An antibody approaching this site on a bacterial alanine–glyoxylate transaminase faces a chemical compromise. Positive, negative and oily side chains lie close together, and covering a charge costs water contacts that the binder has to repay.

Target sequence: MDQNGEHLFTGLRELRERHRLIGDVRGSGLMIGCELVTDIGTRQPATQQTAQLIQLCRERGVLIGKGGVDGSVLRIKPPYCITRDDADQILQAIDESLTGLEAVV

Starting antibody Fv: VH: EVQLVESGGGLIQPGGSLRLSCSASEFTFSSYPMTWVRQAPGKGLEWVSIIVPGGESEYADSVKGRFSISRDDSRNTLYLQMNSLRAEDTAVYYCAREKAYISDGDWISYLDIWGQGTMVTVSS VL: QSALTQPPSASGSPGQSVTISCTGTRSDAGDFDDISWYQQHPGKAPKLIISEYSKRASGVPARFSGSKSGNRASLTVSGLQTEDEADYYCSSTPFGSAGEVFGTGTKVTVL

Co-folded model of the target and the binder:
Amino acid sequence: MDQNGEHLFTGLRELRERHRLIGDVRGSGLMIGCELVTDIGTRQPATQQTAQLIQLCRERGVLIGKGGVDGSVLRIKPPYCITRDDADQILQAIDESLTGLEAVV
Amino acid sequence: EVQLVESGGGLIQPGGSLRLSCSASEFTFSSYPMTWVRQAPGKGLEWVSIIVPGGESEYADSVKGRFSISRDDSRNTLYLQMNSLRAEDTAVYYCAREKAYISDGDWISYLDIWGQGTMVTVSS
Amino acid sequence: QSALTQPPSASGSPGQSVTISCTGTRSDAGDFDDISWYQQHPGKAPKLIISEYSKRASGVPARFSGSKSGNRASLTVSGLQTEDEADYYCSSTPFGSAGEVFGTGTKVTVL
Repeated sequence: MDQNGEHLFTGLRELRERHRLIGDVRGSGLMIGCELVTDIGTRQPATQQTAQLIQLCRERGVLIGKGGVDGSVLRIKPPYCITRDDADQILQAIDESLTGLEAVV
Repeated sequence: EVQLVESGGGLIQPGGSLRLSCSASEFTFSSYPMTWVRQAPGKGLEWVSIIVPGGESEYADSVKGRFSISRDDSRNTLYLQMNSLRAEDTAVYYCAREKAYISDGDWISYLDIWGQGTMVTVSS
Repeated sequence: QSALTQPPSASGSPGQSVTISCTGTRSDAGDFDDISWYQQHPGKAPKLIISEYSKRASGVPARFSGSKSGNRASLTVSGLQTEDEADYYCSSTPFGSAGEVFGTGTKVTVL
């Protein structure tokens, strides 16, 4: 596993501790999946929030994809992230975008 | 015409080793993930391994630790080194080109070009 | 390992329609991307016929169509012809992996 991919994977698992929308983070050295849920207990898929998150990340200069049967899994390929700074940029964009989505009045 | 041609199959005893090659032509080989898929006689398709641009790889659990995928972009050639072969590795081995991209937020991937296959028989 | 389940066989007379399902288990929720379909004639390599659930590959006749409903994908071969007799596999990429998972395969017989 690439050191930068491992850093990204670890960072996503740390974000899970701060963001209820993150239900699961799984991966290998080539592909990380980050499942979003609207409720941790029921694990209902966060289909709309996933689409919104991808758009918010794009606005921050980060291109990530989605997948899963319900379109609620972020698909992140570590080989596109070739430096520690790139991994940190991805993590920051996801963190800030999730914060914006979770800011419900 | 985009083409993939496998070679290096044959008859080998259990515990033996064999190296498969896949020669690519008429596309920018270095830009594509490349995949090995196998099919045991009379059975379905089984993914074996993938190698992406830059050389990182992933393996099916059934071959992990025994098989090694590699690529030589200067020669437009994909390789599969198969060690500690078992009878259950008997199959036709196909190389295939993966096309992967993001479309409208969705991650898309599929195997758009396949070679003809090379037969590996592991038997005493 | 995640699995995509297909019926083992399907059959029809020339001119009829045959529909093949491809279903992941419920535990695979969030595990799969788009579904692709491959056709394999005996002794030949597989050939891509459908990607992105419903997009026909170049040169594939319009009688081949794909669809999605919930967590199920379907391939329909309408106006069935003798040359459509083949094995058909669906495929997708599981969650947290760069690899492909193939369906169990369906043998289509033209009667």

All structures and outcomes here are computed from models of the interface, not measured. Numbering runs sequentially along each chain. Residues marked heavy or light are the binder's, and all others are the target's.

What happens on swapping light proline 94 to glutamate and light phenylalanine 95 to glutamate? The starting design has no reliable docking position, so the contacts of these CDR-L3 residues are unknown.

Result: The variant is a poorer predicted binder. Its position is also uncertain, leaving no contacts to explain why.

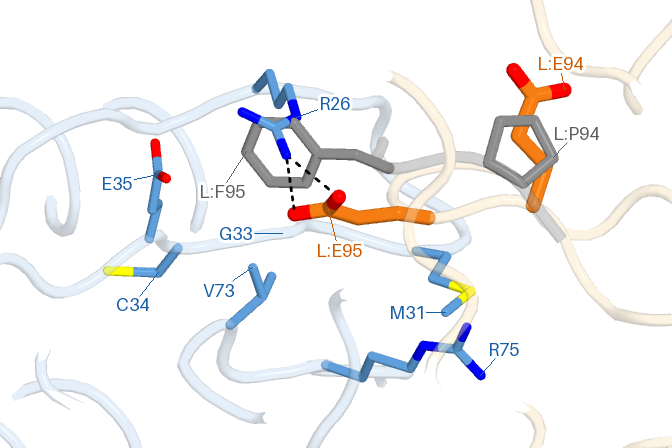
Light proline 94 and phenylalanine 95 to glutamate near Arg26, Glu35 and Arg75, with old side chains gray, new ones orange and target residues blue. The close-ups each come from a single predicted structure, whose polar contacts are dashed; the text goes by what most predictions agree on, which may be fewer bonds.

What about light glycine 96 to serine with light alanine 98 to methionine, further along the same unplaced loop?

Result: The calculation disfavors the pair. The binder still cannot be placed with confidence, so the starting design remains the current lead.

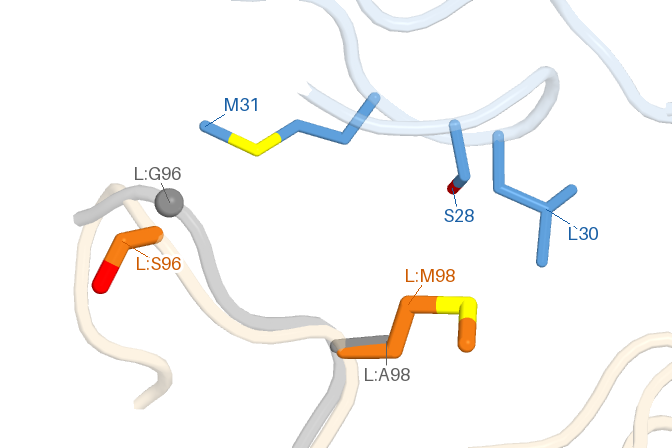
Light glycine 96 to serine and alanine 98 to methionine near Ser28, Leu30 and Met31, with the old binder laid onto the new pose.

How does that loop respond to light phenylalanine 95 to tryptophan and light serine 97 to tryptophan? Neither old residue has known partners.

Result: This better predicted binder docks convincingly and becomes the current lead. Light Trp95 rests against Asp24, Arg26, Gly33, Glu35, Val73 and Arg75, while light Trp97 only grazes Met31. The broad ring at light 95 plausibly anchors the loop, though the swaps are not separated.

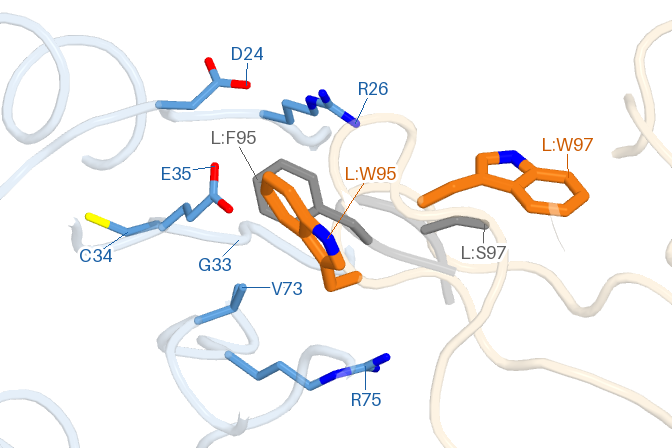
Light phenylalanine 95 and serine 97 to tryptophan, with Asp24, Arg26, Glu35, Val73 and Arg75.

In CDR-H3, what follows from heavy alanine 100 to aspartate, heavy glycine 105 to aspartate and heavy aspartate 106 to asparagine? The alanine brushes Lys77, the glycine shares a backbone hydrogen bond with Lys66, and the old aspartate forms a salt bridge with Lys66.

Result: The swaps are predicted to strengthen binding and are carried forward. Heavy Asp100 pairs with Lys77. Heavy Asp105 pairs with Arg58, lies against Ile54 and Lys66, and keeps the backbone bond. Heavy Asn106 still touches Lys66. The new charge pairs probably outweigh the loss of the old one and of light Trp95's contact with Asp24.

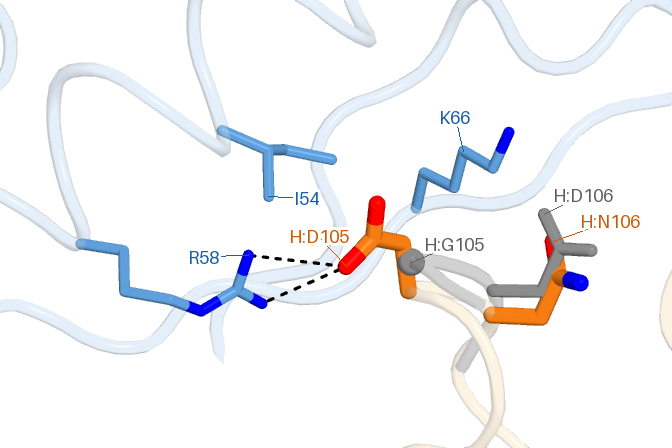
Heavy glycine 105 to aspartate and aspartate 106 to asparagine, with Ile54, Arg58 and Lys66.

What is the effect of heavy aspartate 105 to valine with light phenylalanine 32 to tyrosine? The aspartate pairs with Arg58, and the CDR-L1 phenylalanine skims Val69.

Result: The variant is a far poorer predicted binder, and its placement becomes unreliable. Valine's inability to form the salt bridge is a likely contributor.

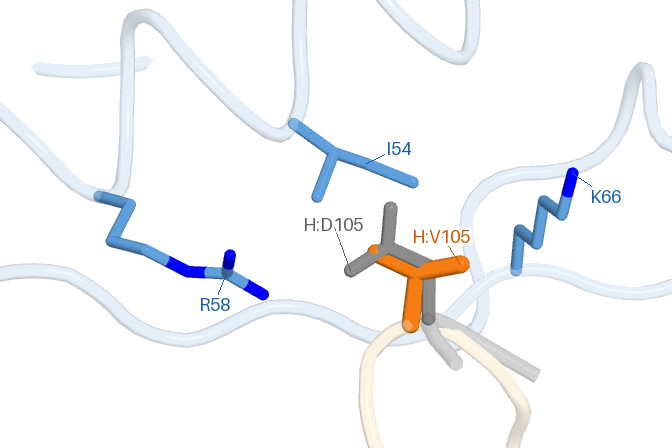
Heavy aspartate 105 to valine, with Ile54, Arg58 and Lys66.

How do heavy proline 53 to leucine and light alanine 98 to threonine fare? The CDR-H2 proline sits against Tyr80, and the alanine against Leu30.

Result: They are predicted to weaken binding. Both contacts persist and light Thr98 also reaches Met31, so the contacts do not explain the decline.

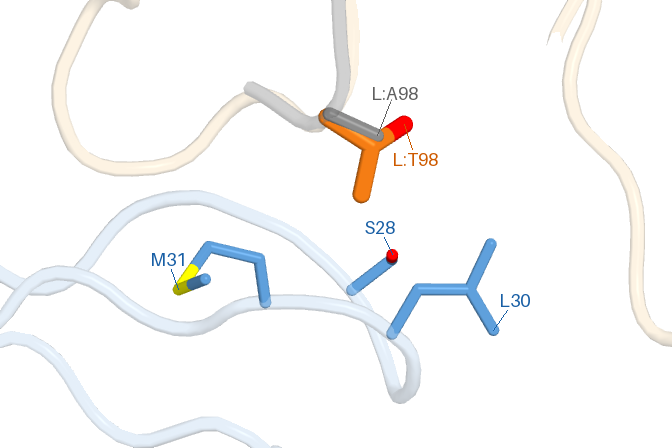
Light alanine 98 to threonine, with Ser28, Leu30 and Met31.

What comes of heavy isoleucine 102 to arginine, heavy aspartate 105 to glutamine and light phenylalanine 32 to asparagine? The isoleucine covers Leu63, Ile64 and Gly65, the aspartate engages Arg58, and the phenylalanine grazes Val69.

Result: The calculation strongly disfavors this variant and finds no dependable pose. Putting a charge on an oily patch and removing Arg58's partner could both be costly.

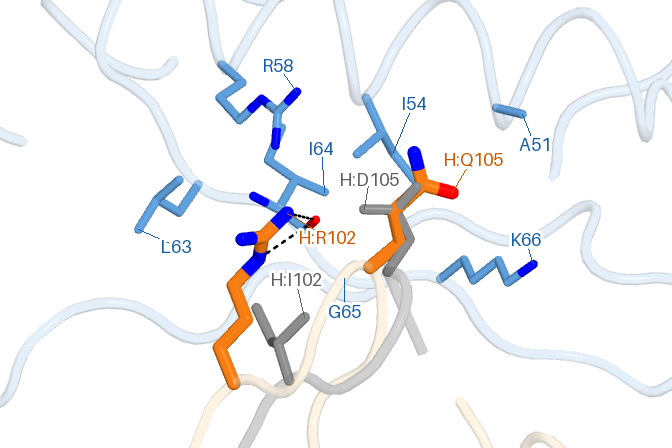
Heavy aspartate 105 to glutamine and isoleucine 102 to arginine, with Arg58, Leu63, Ile64 and Gly65.

What about heavy serine 57 to asparagine and light phenylalanine 32 to tryptophan? The old residues lightly touch Leu30 and Val69, respectively.

Result: This is a poorer predicted binder. Both contacts stay marginal, with light Trp32 also brushing Gly68, and light Trp95 regains Asp24. No clear cause emerges.

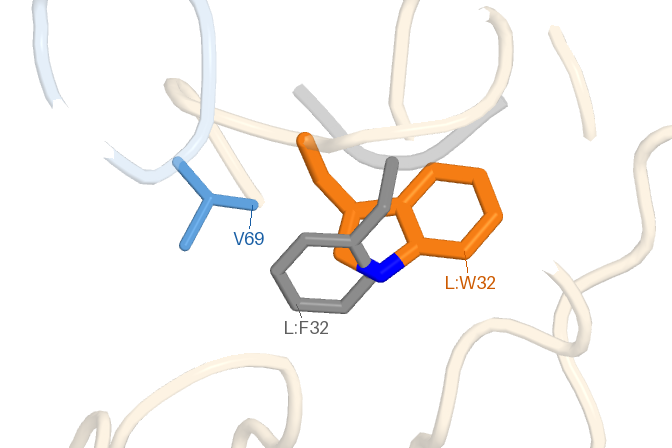
Light phenylalanine 32 to tryptophan, with Val69.

How does the interface take heavy proline 33 to aspartate and light alanine 98 to aspartate? The CDR-H1 proline just reaches Lys77 and Tyr80, while the alanine leans on Leu30.

Result: The calculation favors the pair, which enters the current lead. Heavy Asp33 forms a salt bridge with Lys77, and light Asp98 stays against Leu30. Further negative charge beside the lysine is the likelier source of the gain.

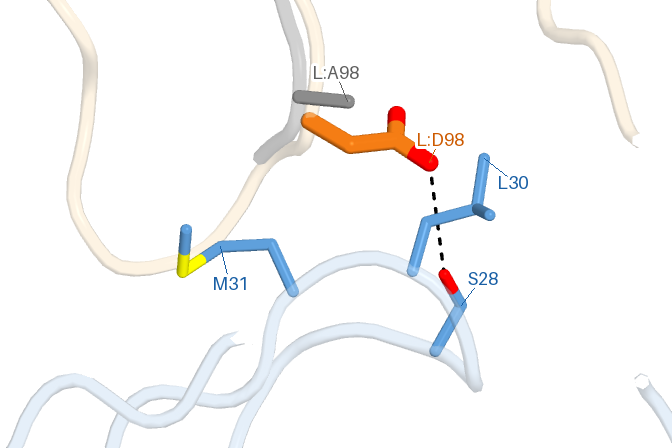
Light alanine 98 to aspartate, with Ser28, Leu30 and Met31.

What happens with heavy tryptophan 107 to tyrosine and light tryptophan 97 to glycine? The heavy ring contacts Met31, Gly65, Arg75 and Lys77, and its backbone bonds to that of Lys66. The light ring grazes Met31.

Result: The variant is a better predicted binder, and both swaps are kept. Heavy Tyr107 retains all those contacts except Lys77, while light Gly97 has no steady partner. CDR-L1 trades several contacts, with light Asp31 now lying against Gly68 and Val69 and hydrogen-bonding to the Val69 backbone. Less bulk may let the loops settle differently.

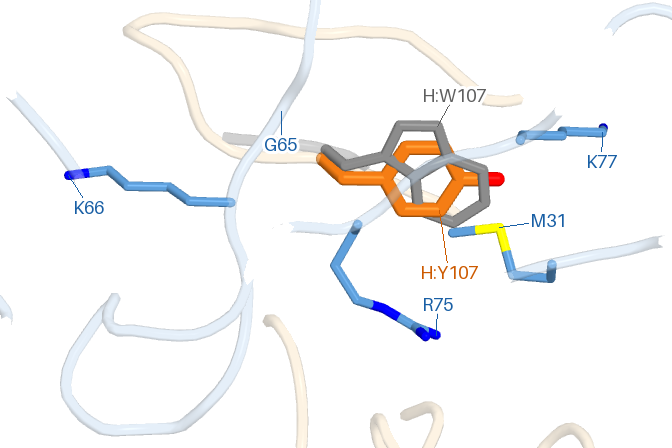
Heavy tryptophan 107 to tyrosine, with Met31, Gly65, Lys66, Arg75 and Lys77.

What about heavy aspartate 100 to glutamate together with heavy tyrosine 107 to tryptophan? The aspartate pairs with Lys77, and the tyrosine covers Met31, Gly65 and Arg75.

Result: These swaps are predicted to weaken binding greatly. The salt bridge survives, but heavy Trp107 exchanges Gly65 for Lys77, and light Asp31 loses its hydrogen bond. The larger side chains, both pressing on Lys77, may crowd the area.

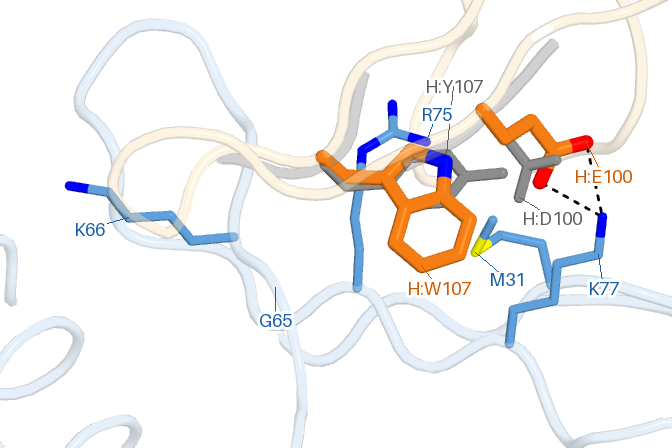
Heavy tyrosine 107 to tryptophan and aspartate 100 to glutamate, with Met31, Arg75 and Lys77.

How do heavy aspartate 33 to phenylalanine and heavy proline 53 to lysine compare? The old residues meet Lys77 and Tyr80, respectively.

Result: The calculation strongly disfavors them. Heavy Phe33 touches Lys77 and Tyr80, heavy Lys53 keeps Tyr80, and heavy Tyr107 gains a hydrogen bond to Lys77. This apparently cannot repay the lost salt bridge and light Asp31's departure from Gly68 and Val69.

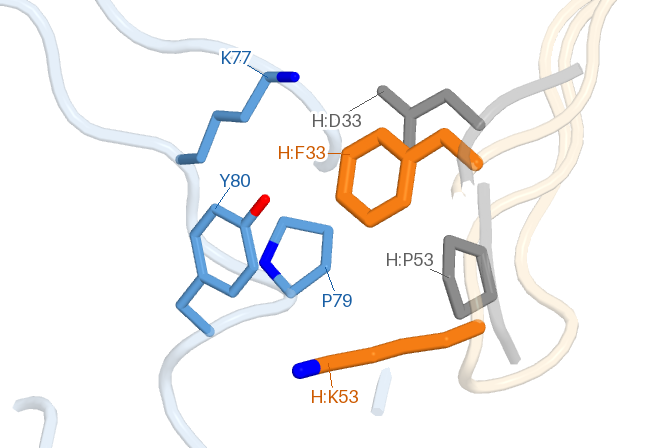
Heavy aspartate 33 to phenylalanine and proline 53 to lysine, with Lys77, Pro79 and Tyr80.

What follows from heavy tyrosine 107 to glutamine and light glycine 96 to glutamine? The tyrosine spans Met31, Gly65 and Arg75, and the glycine skims Arg26 and Gly27.

Result: A poorer predicted binder emerges. Heavy Gln107 keeps the tyrosine's partners, and light Gln96 hydrogen-bonds to Arg26. However, light Asp28 and light Asp31 lose their hydrogen bonds to Arg26 and Val69, perhaps offsetting that gain.

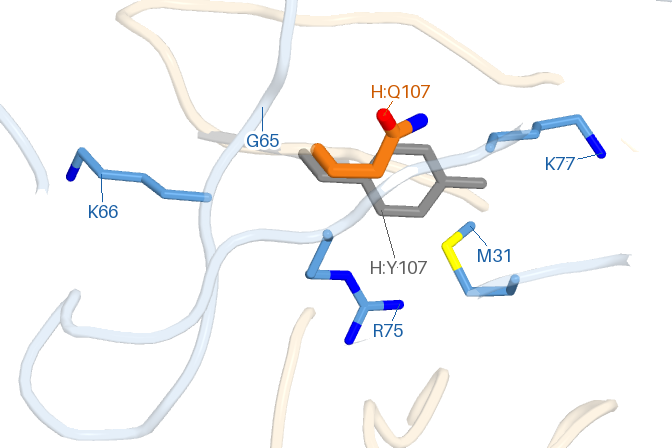
Heavy tyrosine 107 to glutamine, with Met31, Gly65, Lys66 and Arg75.

What is the effect of heavy aspartate 105 to alanine, light glycine 30 to proline and light glycine 96 to glutamate? The aspartate pairs with Arg58, and both glycines brush Arg26.

Result: The variant is a much poorer predicted binder. Heavy Ala105 keeps Ile54 and the backbone bond, but no salt bridge. Light Pro30 grazes Gly68 and Val69, and light Glu96 touches Arg26 without pairing with it. Despite new contacts elsewhere, the missing bridge and lost CDR-L1 hydrogen bonds probably dominate.

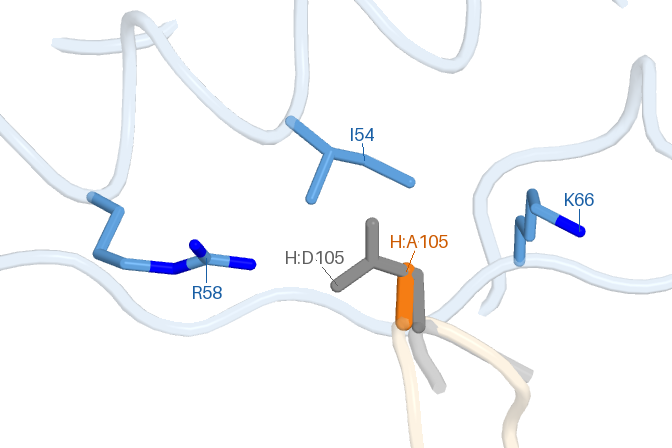
Heavy aspartate 105 to alanine, with Ile54, Arg58 and Lys66.

What about heavy serine 57 to lysine and heavy tyrosine 107 to valine? The serine grazes Leu30, and the tyrosine lies across Met31, Gly65 and Arg75.

Result: The pair is disfavored by the calculation. Heavy Lys57 finds no steady partner, heavy Val107 misses Met31, and heavy Ile102 loses Ile64. Thinner coverage of the nonpolar surface may be responsible.

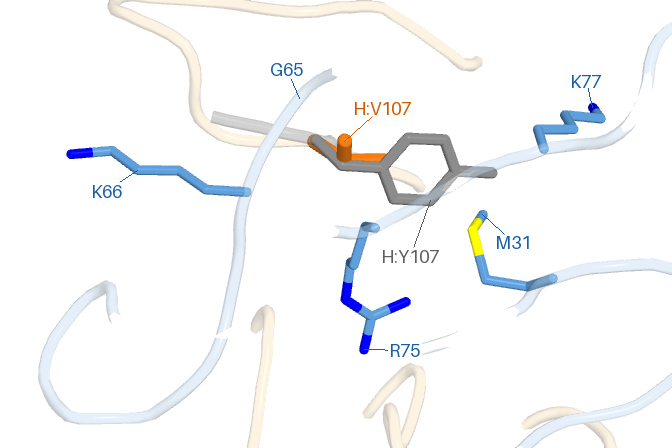
Heavy tyrosine 107 to valine, with Met31, Gly65, Lys66 and Arg75.

How do heavy isoleucine 102 to leucine and heavy tyrosine 107 to aspartate fare? The isoleucine touches Leu63, Ile64 and Gly65, and the tyrosine Met31, Gly65 and Arg75.

Result: They are predicted to weaken binding. Heavy Asp107 forms salt bridges with Arg75 and Lys77 but gives up Met31 and Gly65, while heavy Leu102 keeps only Leu63. Light Asp31 also loses its hydrogen bond. Here added charge seems a poor substitute for close fit.

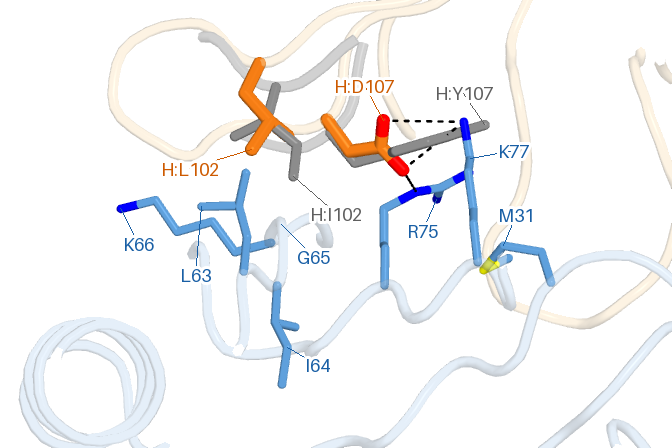
Heavy tyrosine 107 to aspartate and isoleucine 102 to leucine, with Met31, Leu63, Arg75 and Lys77.

What comes of heavy aspartate 105 to methionine, light aspartate 31 to isoleucine and light tryptophan 95 to serine? These residues engage Arg58, the Val69 backbone and the surface between Arg26 and Arg75, respectively.

Result: The variant is a far poorer predicted binder with no trustworthy placement. Several likely anchors vanish together, so none can be singled out.

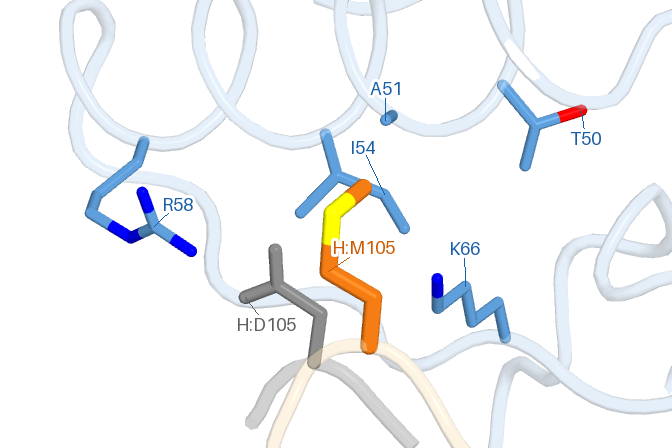
Heavy aspartate 105 to methionine near Ile54, Arg58 and Lys66, with the variant laid onto the earlier design's pose.

What happens with light alanine 57 to proline and light tryptophan 95 to phenylalanine? The CDR-L2 alanine has no steady target contact, while the tryptophan lies against Arg26, Gly33, Glu35, Val73 and Arg75.

Result: The calculation strongly disfavors the pair. Light Pro57 stays clear of the target. Light Phe95 gains Asp24 and keeps a backbone bond to Arg75 but no longer lies against it, and light Asp28 and light Asp31 lose their hydrogen bonds. The smaller ring may seat the light chain less well, though an indirect proline effect is possible.

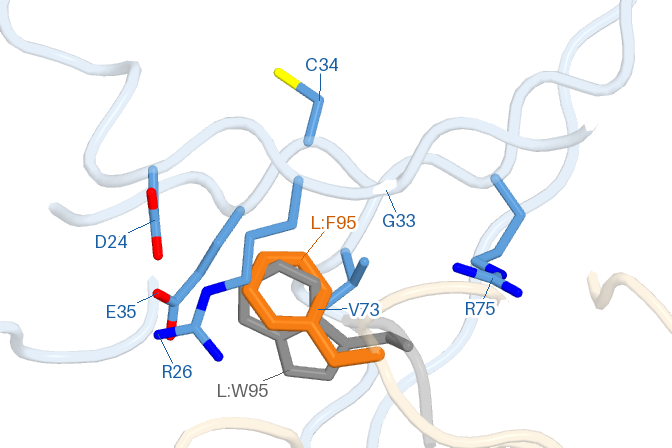
Light tryptophan 95 to phenylalanine, with Asp24, Arg26, Glu35, Val73 and Arg75.

The best design overall is the lead that acquired heavy Tyr107 and light Gly97. It also carries heavy Asp33, Asp100, Asp105 and Asn106, and light Trp95 and Asp98. It is a far better predicted binder than the start, with a confidently modelled interface.

Its sequence: VH: EVQLVESGGGLIQPGGSLRLSCSASEFTFSSYDMTWVRQAPGKGLEWVSIIVPGGESEYADSVKGRFSISRDDSRNTLYLQMNSLRAEDTAVYYCAREKDYISDDNYISYLDIWGQGTMVTVSS VL: QSALTQPPSASGSPGQSVTISCTGTRSDAGDFDDISWYQQHPGKAPKLIISEYSKRASGVPARFSGSKSGNRASLTVSGLQTEDEADYYCSSTPWGGDGEVFGTGTKVTVL

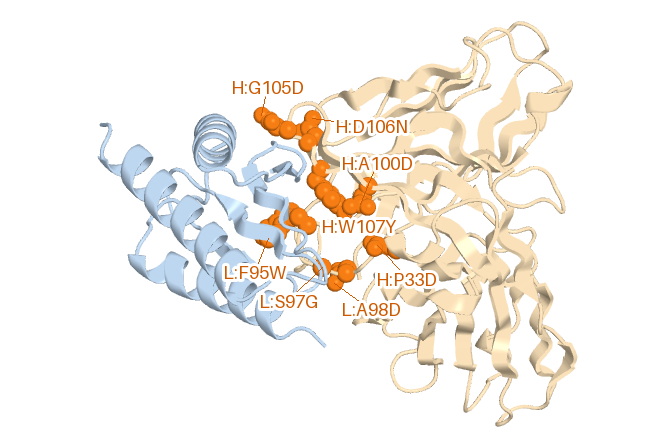
The whole final complex, with the target pale blue, the binder pale orange and side chains that differ from the start as orange spheres.

Because swaps always come in groups, the preference at any one position is an inference. The predictions favor short acidic side chains facing the target's positive charges: heavy Asp33 and Asp100 at Lys77, heavy Asp105 at Arg58, and the original light Asp33 at Arg75. Between these, they favor close-fitting shapes: tryptophan at light 95 between Arg26 and Arg75, tyrosine at heavy 107 over Met31 and Gly65, and isoleucine at heavy 102 along Leu63 to Gly65. The better-ranked designs keep the CDR-H3 backbone bonds to Lys66, and the best adds light Asp31's bond to Val69.

The predictions argue against neutralizing heavy 105, shrinking light 95, crowding Lys77, or giving up the ring at heavy 107 for extra charge. A new contact tends to go unrewarded when the CDR-L1 hydrogen bonds are lost along the way.